# Edits to a nanobody designed against an enoyl reductase domain protein

The target was an enoyl reductase (ER) domain-containing protein from Alphaproteobacteria.

Target sequence: MKGMTVEYLLNRTHKVQPGEDVLFWAASGGVGQLAGQWGRHLGARMIGVTSGPENCAAILKLGYADAIDRKREDVAARVRELTGGKGVSVVYDSVGAASFEASIKSLARYGLFVSFGATTGEAPPVPPSLLQKSGSLYFTRPTLADYVADRADLLASAAAVFDLVARGVLSVNINQRFPLAEVAAAHRALESGQTTGSTVLIP

Starting nanobody, numbered sequentially: QVQLQESGGGLVQPGGSLRLSCAASGSTFSDYDMGWYRQPPGKQREWVATIQFNGFITYADSVKGRFAISRDNAKNTVYLQMNDLKPEDTAVYYCNADLGRRDSWGQGTQVTVSS

In silico complex, binder last:
């Protein structure tokens, strides 16, 4: 699920291009870790937001070109510094209320705001005039369910993830295979869609 | 499409102040994101500060608290107030006007901080 979330975010919601500057929130989380590796593979300059120096160091090892510690740094100012004053072309934001203003301020003109989660609560209402006043922005709120509703899309997305795992582009934690006694619980969680929450390696 | 002219550079002692101005002519100034950049001797041009058309301001870490960017849309002018200048602030300072897909640059003004 995390791999297919990264697949549709970086390939289909927005087709990330070589040389593109990308801001990714929650970069040390499960989706964020895969996004850093996948984004580097696509040739993007991935800028990750996380908290604490240990998390910043960890995401840099995974493929983020830069790491921002949101507890110590002004995220929007750092994004401008890292992008030569221009801002990023796309923001992937799973945080919601707490990150909304920084995400808006980090975007270049014509930039895309991808809201794909709300771990700190829903983002504020987005009036059309806010998008205009912030530089003719695009805003989207995608869901994995829509991007894999067609069986052909589901199979293609899974194949893309497995290909990059097989090629060593993505590192997956094989220790999450679960002991045999836990396999039934993991299988039921996946079938029920209850893999969200505080252990969130993201829905 | 917009023409930019910087002024206010010069020689100043460490700890001193300068105010740079950038006058714009041509297209509607109020639509542009305005920025200051600098090129230190032997180095590449680096971003200093931006004031967006909607009033959002951001600064590079190296100048935060010492420099202040402002704009006067009635006079089609952007300013950079530089306080507590240090030898490492020595550079040619450039004004930039940006509409996202196309930007314009001034010709630069030299700032030298030396005892």
């Amino acid at each position: 699920m995390k791999g297919m979330t990264v697949e549709y975010l970086l390939n289909r919601t927005h087709k990330v291009q070589p040389g593109e500057d990308v801001l990714f929130w929650a970069a040390s989380g499960g989706v964020g870790q895969l996004a850093g590796q996948w984004g580097r593979h696509l040739g993007a300059r991935m800028i990750g937001v996380t908290s604490g120096p240990e998390n910043c160091a960890a995401i840099l090892k995974l493929g983020y070109a830069d790491a921002i510690d949101r507890k110590r740094e002004d995220v929007a100012a750092r994004v401008r510094e890292l992008t030569g004053g221009k801002g990023v072309s796309v923001v992937y934001d799973s945080v919601g209320a707490a990150s909304f203003e920084a995400s808006i301020k980090s975007l270049a003109r014509y930039g895309l705001f991808v809201s794909f989660g709300a771990t700190t609560g829903e983002a504020p209402p987005v009036p059309p005039s806010l998008l205009q006043k912030s530089g003719s922005l695009y805003f989207t709120r995608p869901t994995l369910a829509d991007y894999v509703a067609d069986r052909a899309d589901l199979l293609a997305s899974a194949a893309a993830v497995f290909d990059l795992v097989a090629r060593g582009v993505l590192s997956v934690n094989i220790n999450q295979r679960f002991p045999l006694a836990e396999v039934a619980a993991a299988h039921r969680a996946l079938e029920s869609g209850q893999t969200t929450g505080s252990t969130v390696l993201i829905p | 499409q917009v023409q930019l002219q910087e002024s206010g550079g010069g020689l100043v002692q460490p700890g001193g102040s300068l105010r740079l101005s950038c006058a714009a002519s041509g297209s509607t100034f109020s639509d542009y994101d305005m920025g200051w950049y600098r090129q230190p001797p032997g180095k590449q041009r680096e971003w200093v500060a931006t004031i967006q058309f909607n009033g959002f301001i951001t600064y590079a870490d190296s100048v935060k608290g010492r420099f202040a960017i402002s704009r006067d849309n009635a006079k089609n002018t952007v300013y950079l107030q530089m306080n507590d200048l240090k030898p490492e602030d020595t550079a040619v300072y450039y004004c930039n006007a940006d509409l996202g897909r196309r930007d314009s640059w001034g010709q630069g003004t030299q700032v030298t901080v030396s005892s």

All structures and outcomes below are computed predictions, and none was checked by experiment.

## Q52M+F56W

With Q52M+F56W, predicted binding improved over the starting design. In the binder's CDR2, F56 had rested against target K105, whereas the larger W56 also reached I104 and S134. M52, like the glutamine before it, only grazed the target. The broader ring may have covered more nonpolar surface, although the edits were not separated. This mutant became the working design.

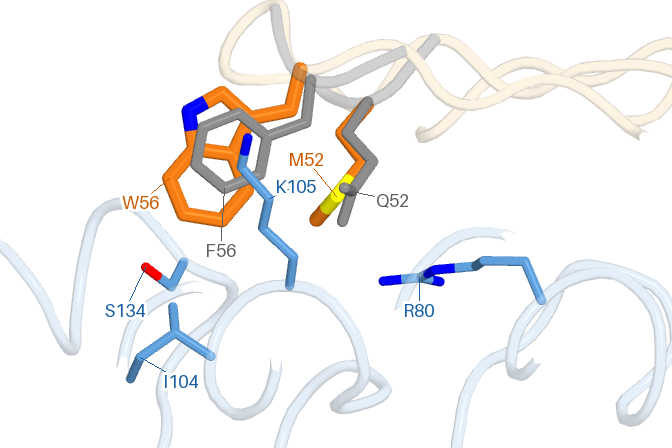
Q52M+F56W near target R80, I104, K105 and S134, with old side chains gray, new ones orange and target residues blue. Each close-up shows one of several predicted models, with close polar atoms joined by dashes; the description keeps to bonds found in a majority of the models.

## F53Y+W56F

The modelled interface of F53Y+W56F was worse than that of the working design. In CDR2, F53 had lain against target R109, K133, S134 and G135. The mutant added a hydroxyl there and shrank the ring at position 56, but it could not be placed reliably, so its contacts offered no explanation. It was discarded.

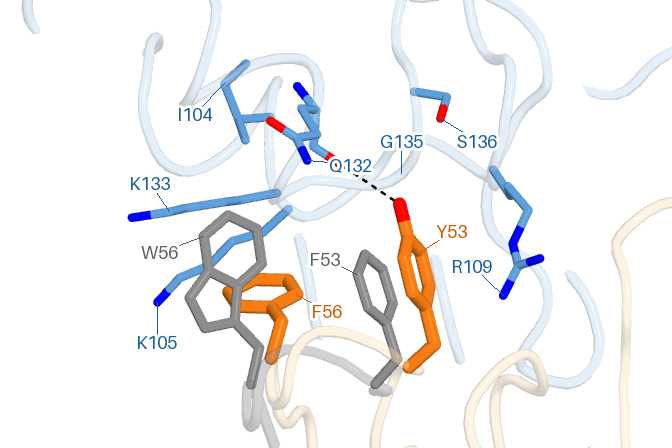
F53Y+W56F near target I104, K105, R109 and K133.

## D31E+G100L

Bearing D31E+G100L, the binder was predicted to bind far less strongly. D31 in CDR1 and G100 in CDR3 had both been only slightly in touch with target R109. No dependable pose emerged. Leucine may have crowded the site or restricted a loop that relied on glycine's flexibility. Neither edit was kept.

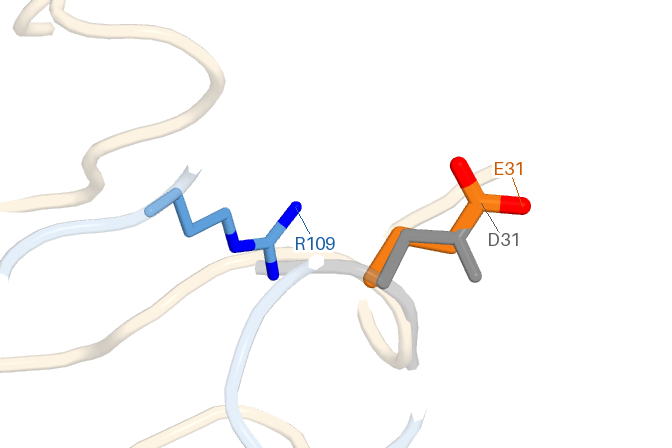
D31E near target R109.

## D98E

Applied to the working design, D98E was predicted to be detrimental to binding. D98 in CDR3 had formed a salt bridge with K86 in a target loop. Glutamate preserved the charge while extending it by a methylene, but the mutant's pose was uncertain and the cause remained unclear. D98 stayed.

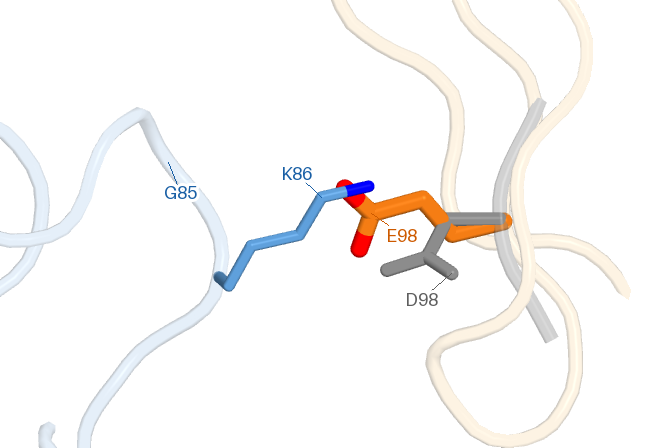
D98E near target G85 and K86, with the mutant laid onto the earlier design's pose.

## F53N+Y59R

With F53N+Y59R, predicted binding improved greatly. The smaller N53 touched only target K133, while R59, also in CDR2, brushed target A77 as the tyrosine had. Nearby, binder M52 settled against target K105 and S134, and binder N54 gave up a side-chain hydrogen bond to the backbone of target K133. Removing the ring may have let CDR2 seat differently. Both edits entered the working design.

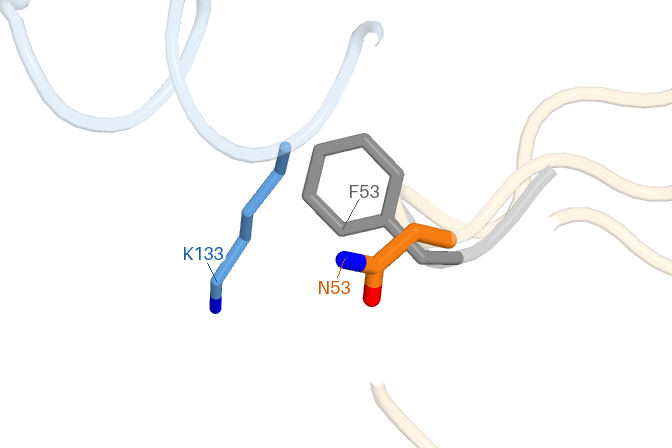
F53N near target K133, with the old binder laid onto the new pose.

## W56F+T58A

The modelled interface of W56F+T58A was much poorer than that of the working design. F56 retained target E101, I104 and K105 but fell short of L130, which tryptophan had reached. A58 lost threonine's packing against target A76 and A77 and merely skimmed R80. Both truncations probably left the target's helices less well covered, and the mutant was dropped.

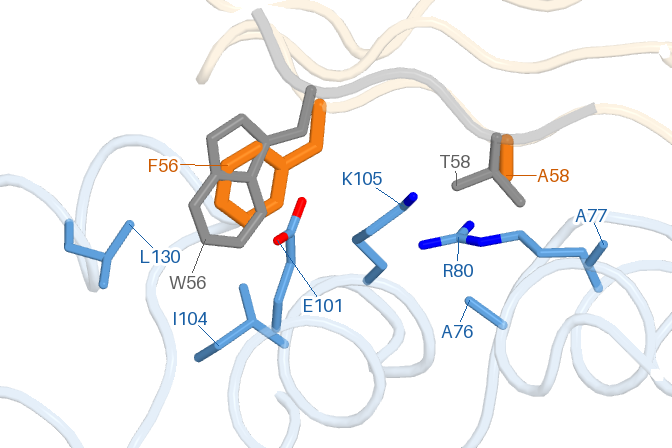
W56F+T58A near target A76, A77, R80, E101, I104, K105 and L130.

## D31E+N54L

Carrying D31E+N54L, the binder was expected to bind much more weakly. N54 had hydrogen-bonded to target S134 and, backbone to backbone, to K133. L54 lay against both residues but made neither bond, suggesting that nonpolar contact was a poor substitute. E31 remained marginal at target R109, and the salt bridge from binder K64 to target D74 disappeared. The edits were rejected.

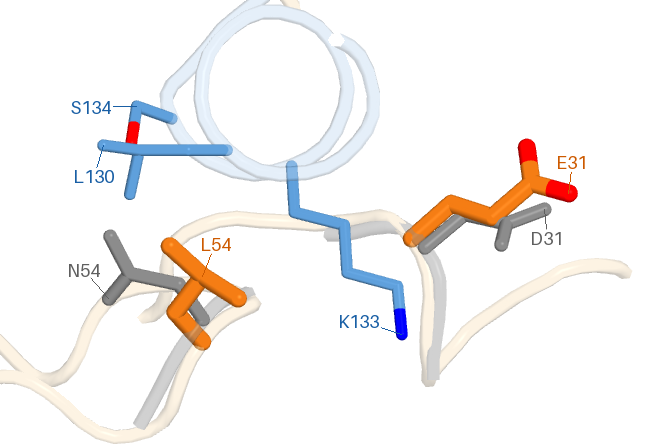
D31E+N54L, with target L130, K133 and S134.

## N53F

Applied alone, N53F was predicted to be highly detrimental. The restored ring spread over target R109, K133 and G135, yet binder M52 lost its packing on target K105 and S134. Binder N54 also traded its main-chain hydrogen bond with target K133 for one through its side chain. This reversal isolated position 53 and suggested that bulk there disturbed more valuable neighboring contacts. N53 was retained.

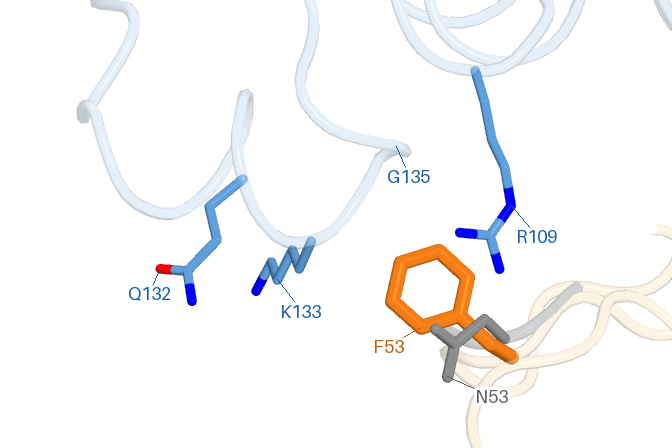
N53F near target R109, Q132, K133 and G135, with the old binder laid onto the new pose.

## T58I

With T58I, predicted binding improved over the working design. Isoleucine kept threonine's contacts with target A76 and A77 and extended to R80 and K105. A larger nonpolar side chain plausibly suited the alanine methyls and the aliphatic stems of these basic residues, consistent with the earlier loss when alanine was among the edits. I58 was carried forward.

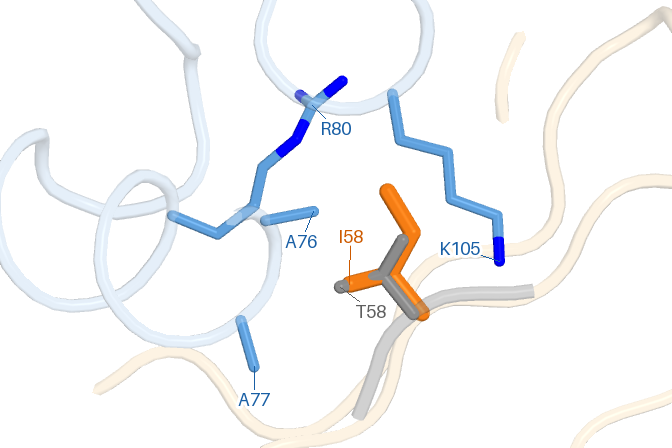
T58I near target A76, A77, R80 and K105.

## N53H+L99N

The computed interface of N53H+L99N was far worse than that of the working design. H53 hydrogen-bonded to target R109 and the K133 backbone, and N99 in CDR3 gained a main-chain bond to R109, which leucine had scarcely contacted. However, binder M52 left target K105, and binder N54 lost its backbone pairing with target K133. The resemblance to N53F pointed tentatively to the ring. Neither edit was adopted.

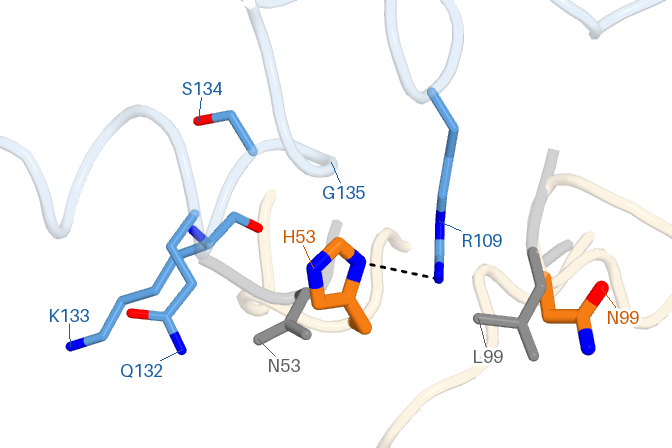
N53H+L99N, with target R109, Q132, K133, S134 and G135.

## N53A+D98Q

Bearing N53A+D98Q, the binder was predicted to bind more strongly. A53 retained only faint contact with target K133. Q98 gave up the salt bridge to target K86, while R101 in CDR3 gained packing against target Y110. The contacts did not clearly explain the gain, and neither edit could be credited alone, but the salt bridge appeared dispensable here. This mutant became the working design.

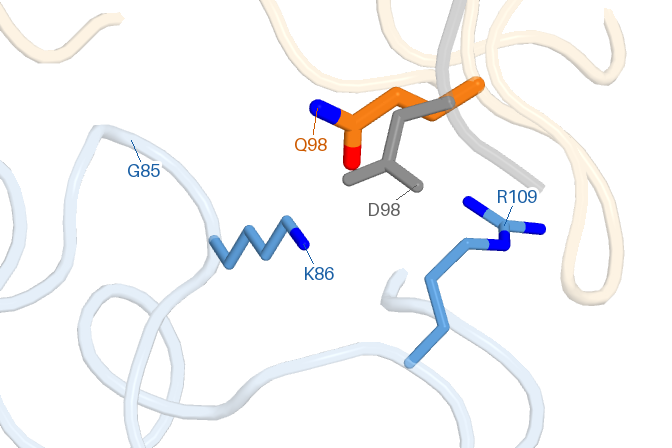
D98Q near target G85, K86 and R109.

## M52E+N54S

M52E+N54S was predicted to be strongly detrimental to binding. It put a charge where methionine had packed against target K105 and S134, and shortened the residue that hydrogen-bonded to target K133 and S134. Either change could have unsettled CDR2, but no trustworthy pose was obtained. The working design was unchanged.

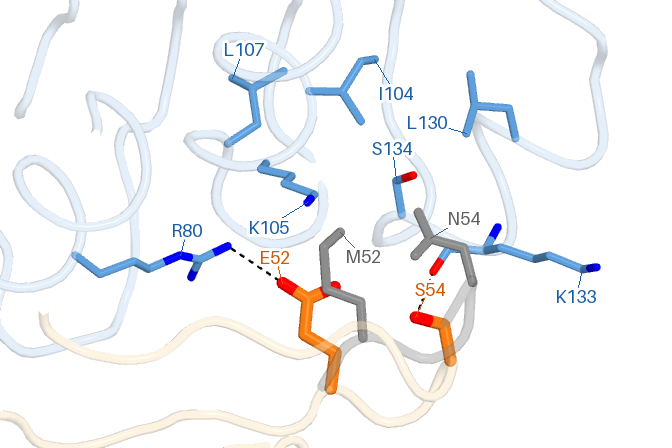
M52E+N54S near target R80, K105, K133 and S134.

## N54Y+R59W

With N54Y+R59W, predicted binding deteriorated sharply. Y54 leaned on target L130 and K133 but lacked asparagine's hydrogen bonds, whereas W59 stayed as peripheral to target A77 as arginine had been. As with leucine, added packing at position 54 apparently failed to replace the polar fit. The mutant was set aside.

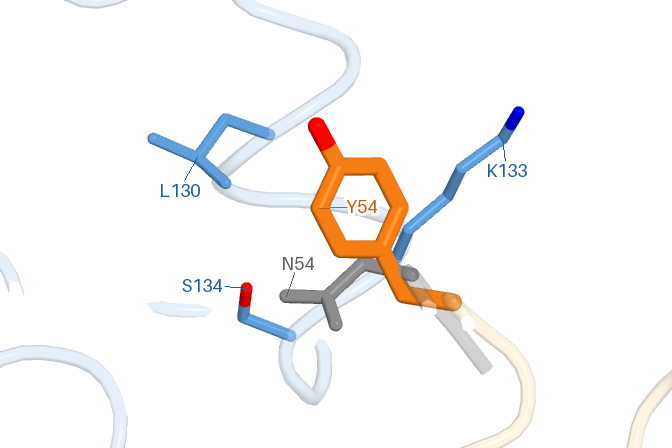
N54Y near target L130, K133 and S134.

## S30Q+A53W

The modelled interface of S30Q+A53W was worse than that of the working design. Q30 in CDR1 lost serine's slight contact with target K133. W53 packed against target L130 and K133 and hydrogen-bonded to S134 and the K133 backbone. These gains seemed to come at its neighbors' expense, since binder M52 lost target S134 and binder N54 lost its packing and backbone pairing with target K133. Both edits were discarded.

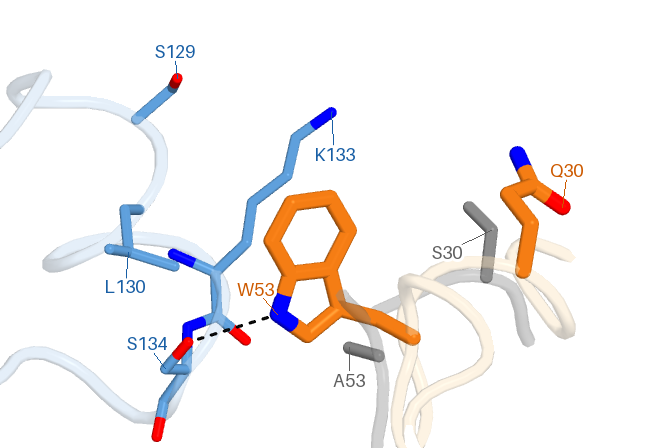
S30Q+A53W, with target S129, L130, K133 and S134.

## M52R+I58A

Bearing M52R+I58A, the binder was expected to bind far less strongly. R52 hydrogen-bonded to the backbone of target S134 but brought positive charge close to target R80 and R109. A58 surrendered isoleucine's packing, and binder N54 lost its backbone pairing with target K133 and its bond to S134. Repulsion and lost nonpolar contact may both have contributed. Neither edit was kept.

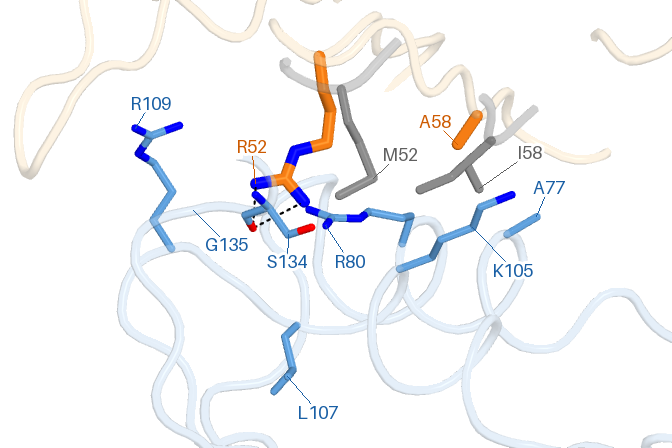
M52R+I58A near target A77, R80, K105, R109 and S134.

## D33K+G100L

Applied to the working design, D33K+G100L was predicted to be severely detrimental. D33 in CDR1 had formed a salt bridge with target R109, which lysine would be expected to repel. However, the pose was unresolved, and G100L had appeared in another much poorer mutant, so the charge reversal could not be singled out. The mutant was rejected.

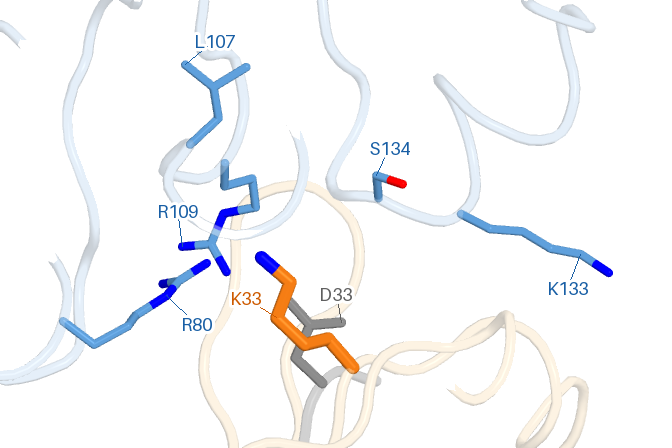
D33K near target R80, L107, R109, K133 and S134.

## The final design

The best design overall carried Q52M+F53A+F56W+T58I+Y59R+D98Q. It had a confidently modelled interface and was predicted to bind far better than the starting nanobody.

Final sequence: QVQLQESGGGLVQPGGSLRLSCAASGSTFSDYDMGWYRQPPGKQREWVATIMANGWIIRADSVKGRFAISRDNAKNTVYLQMNDLKPEDTAVYYCNAQLGRRDSWGQGTQVTVSS

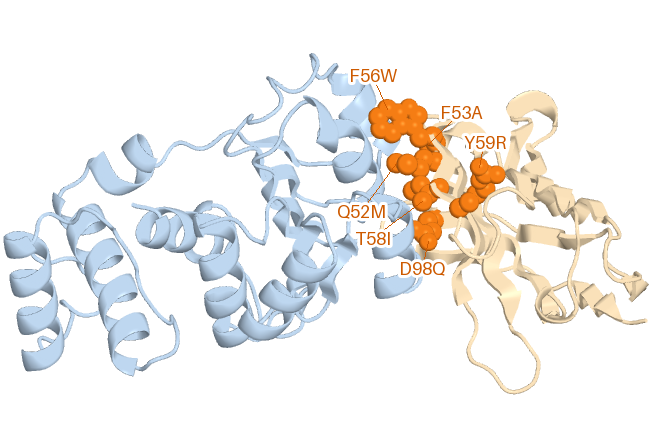
The final complex, with the target pale blue, the binder pale orange and side chains that differ from the start as orange spheres.

## What the target wants from a binder

The predictions favored an interface centered on CDR2, with nonpolar side chains against the target's helices. Binder M52 covered target K105 and S134, W56 spanned target E101, I104, K105 and L130, and I58 met target A76, A77, R80 and K105. They also favored a small residue at binder position 53, apparently leaving N54 free to hydrogen-bond to target K133 and S134.

Around this core, binder D31, D33 and K64 formed salt bridges with target K133, R109 and D74, respectively. Framework Y37 and W47 rested on target G85, with W47 extending to A77, R80 and E81, although neither was varied.

The predictions disfavored rings at binder position 53, replacement of N54, charge at 52, smaller side chains at 56 or 58, and mutants containing D31E, D33K, D98E or G100L. Most of these preferences rested on paired edits and remained inferences. Additional contacts did not pay off in the models when they displaced those of M52 and N54.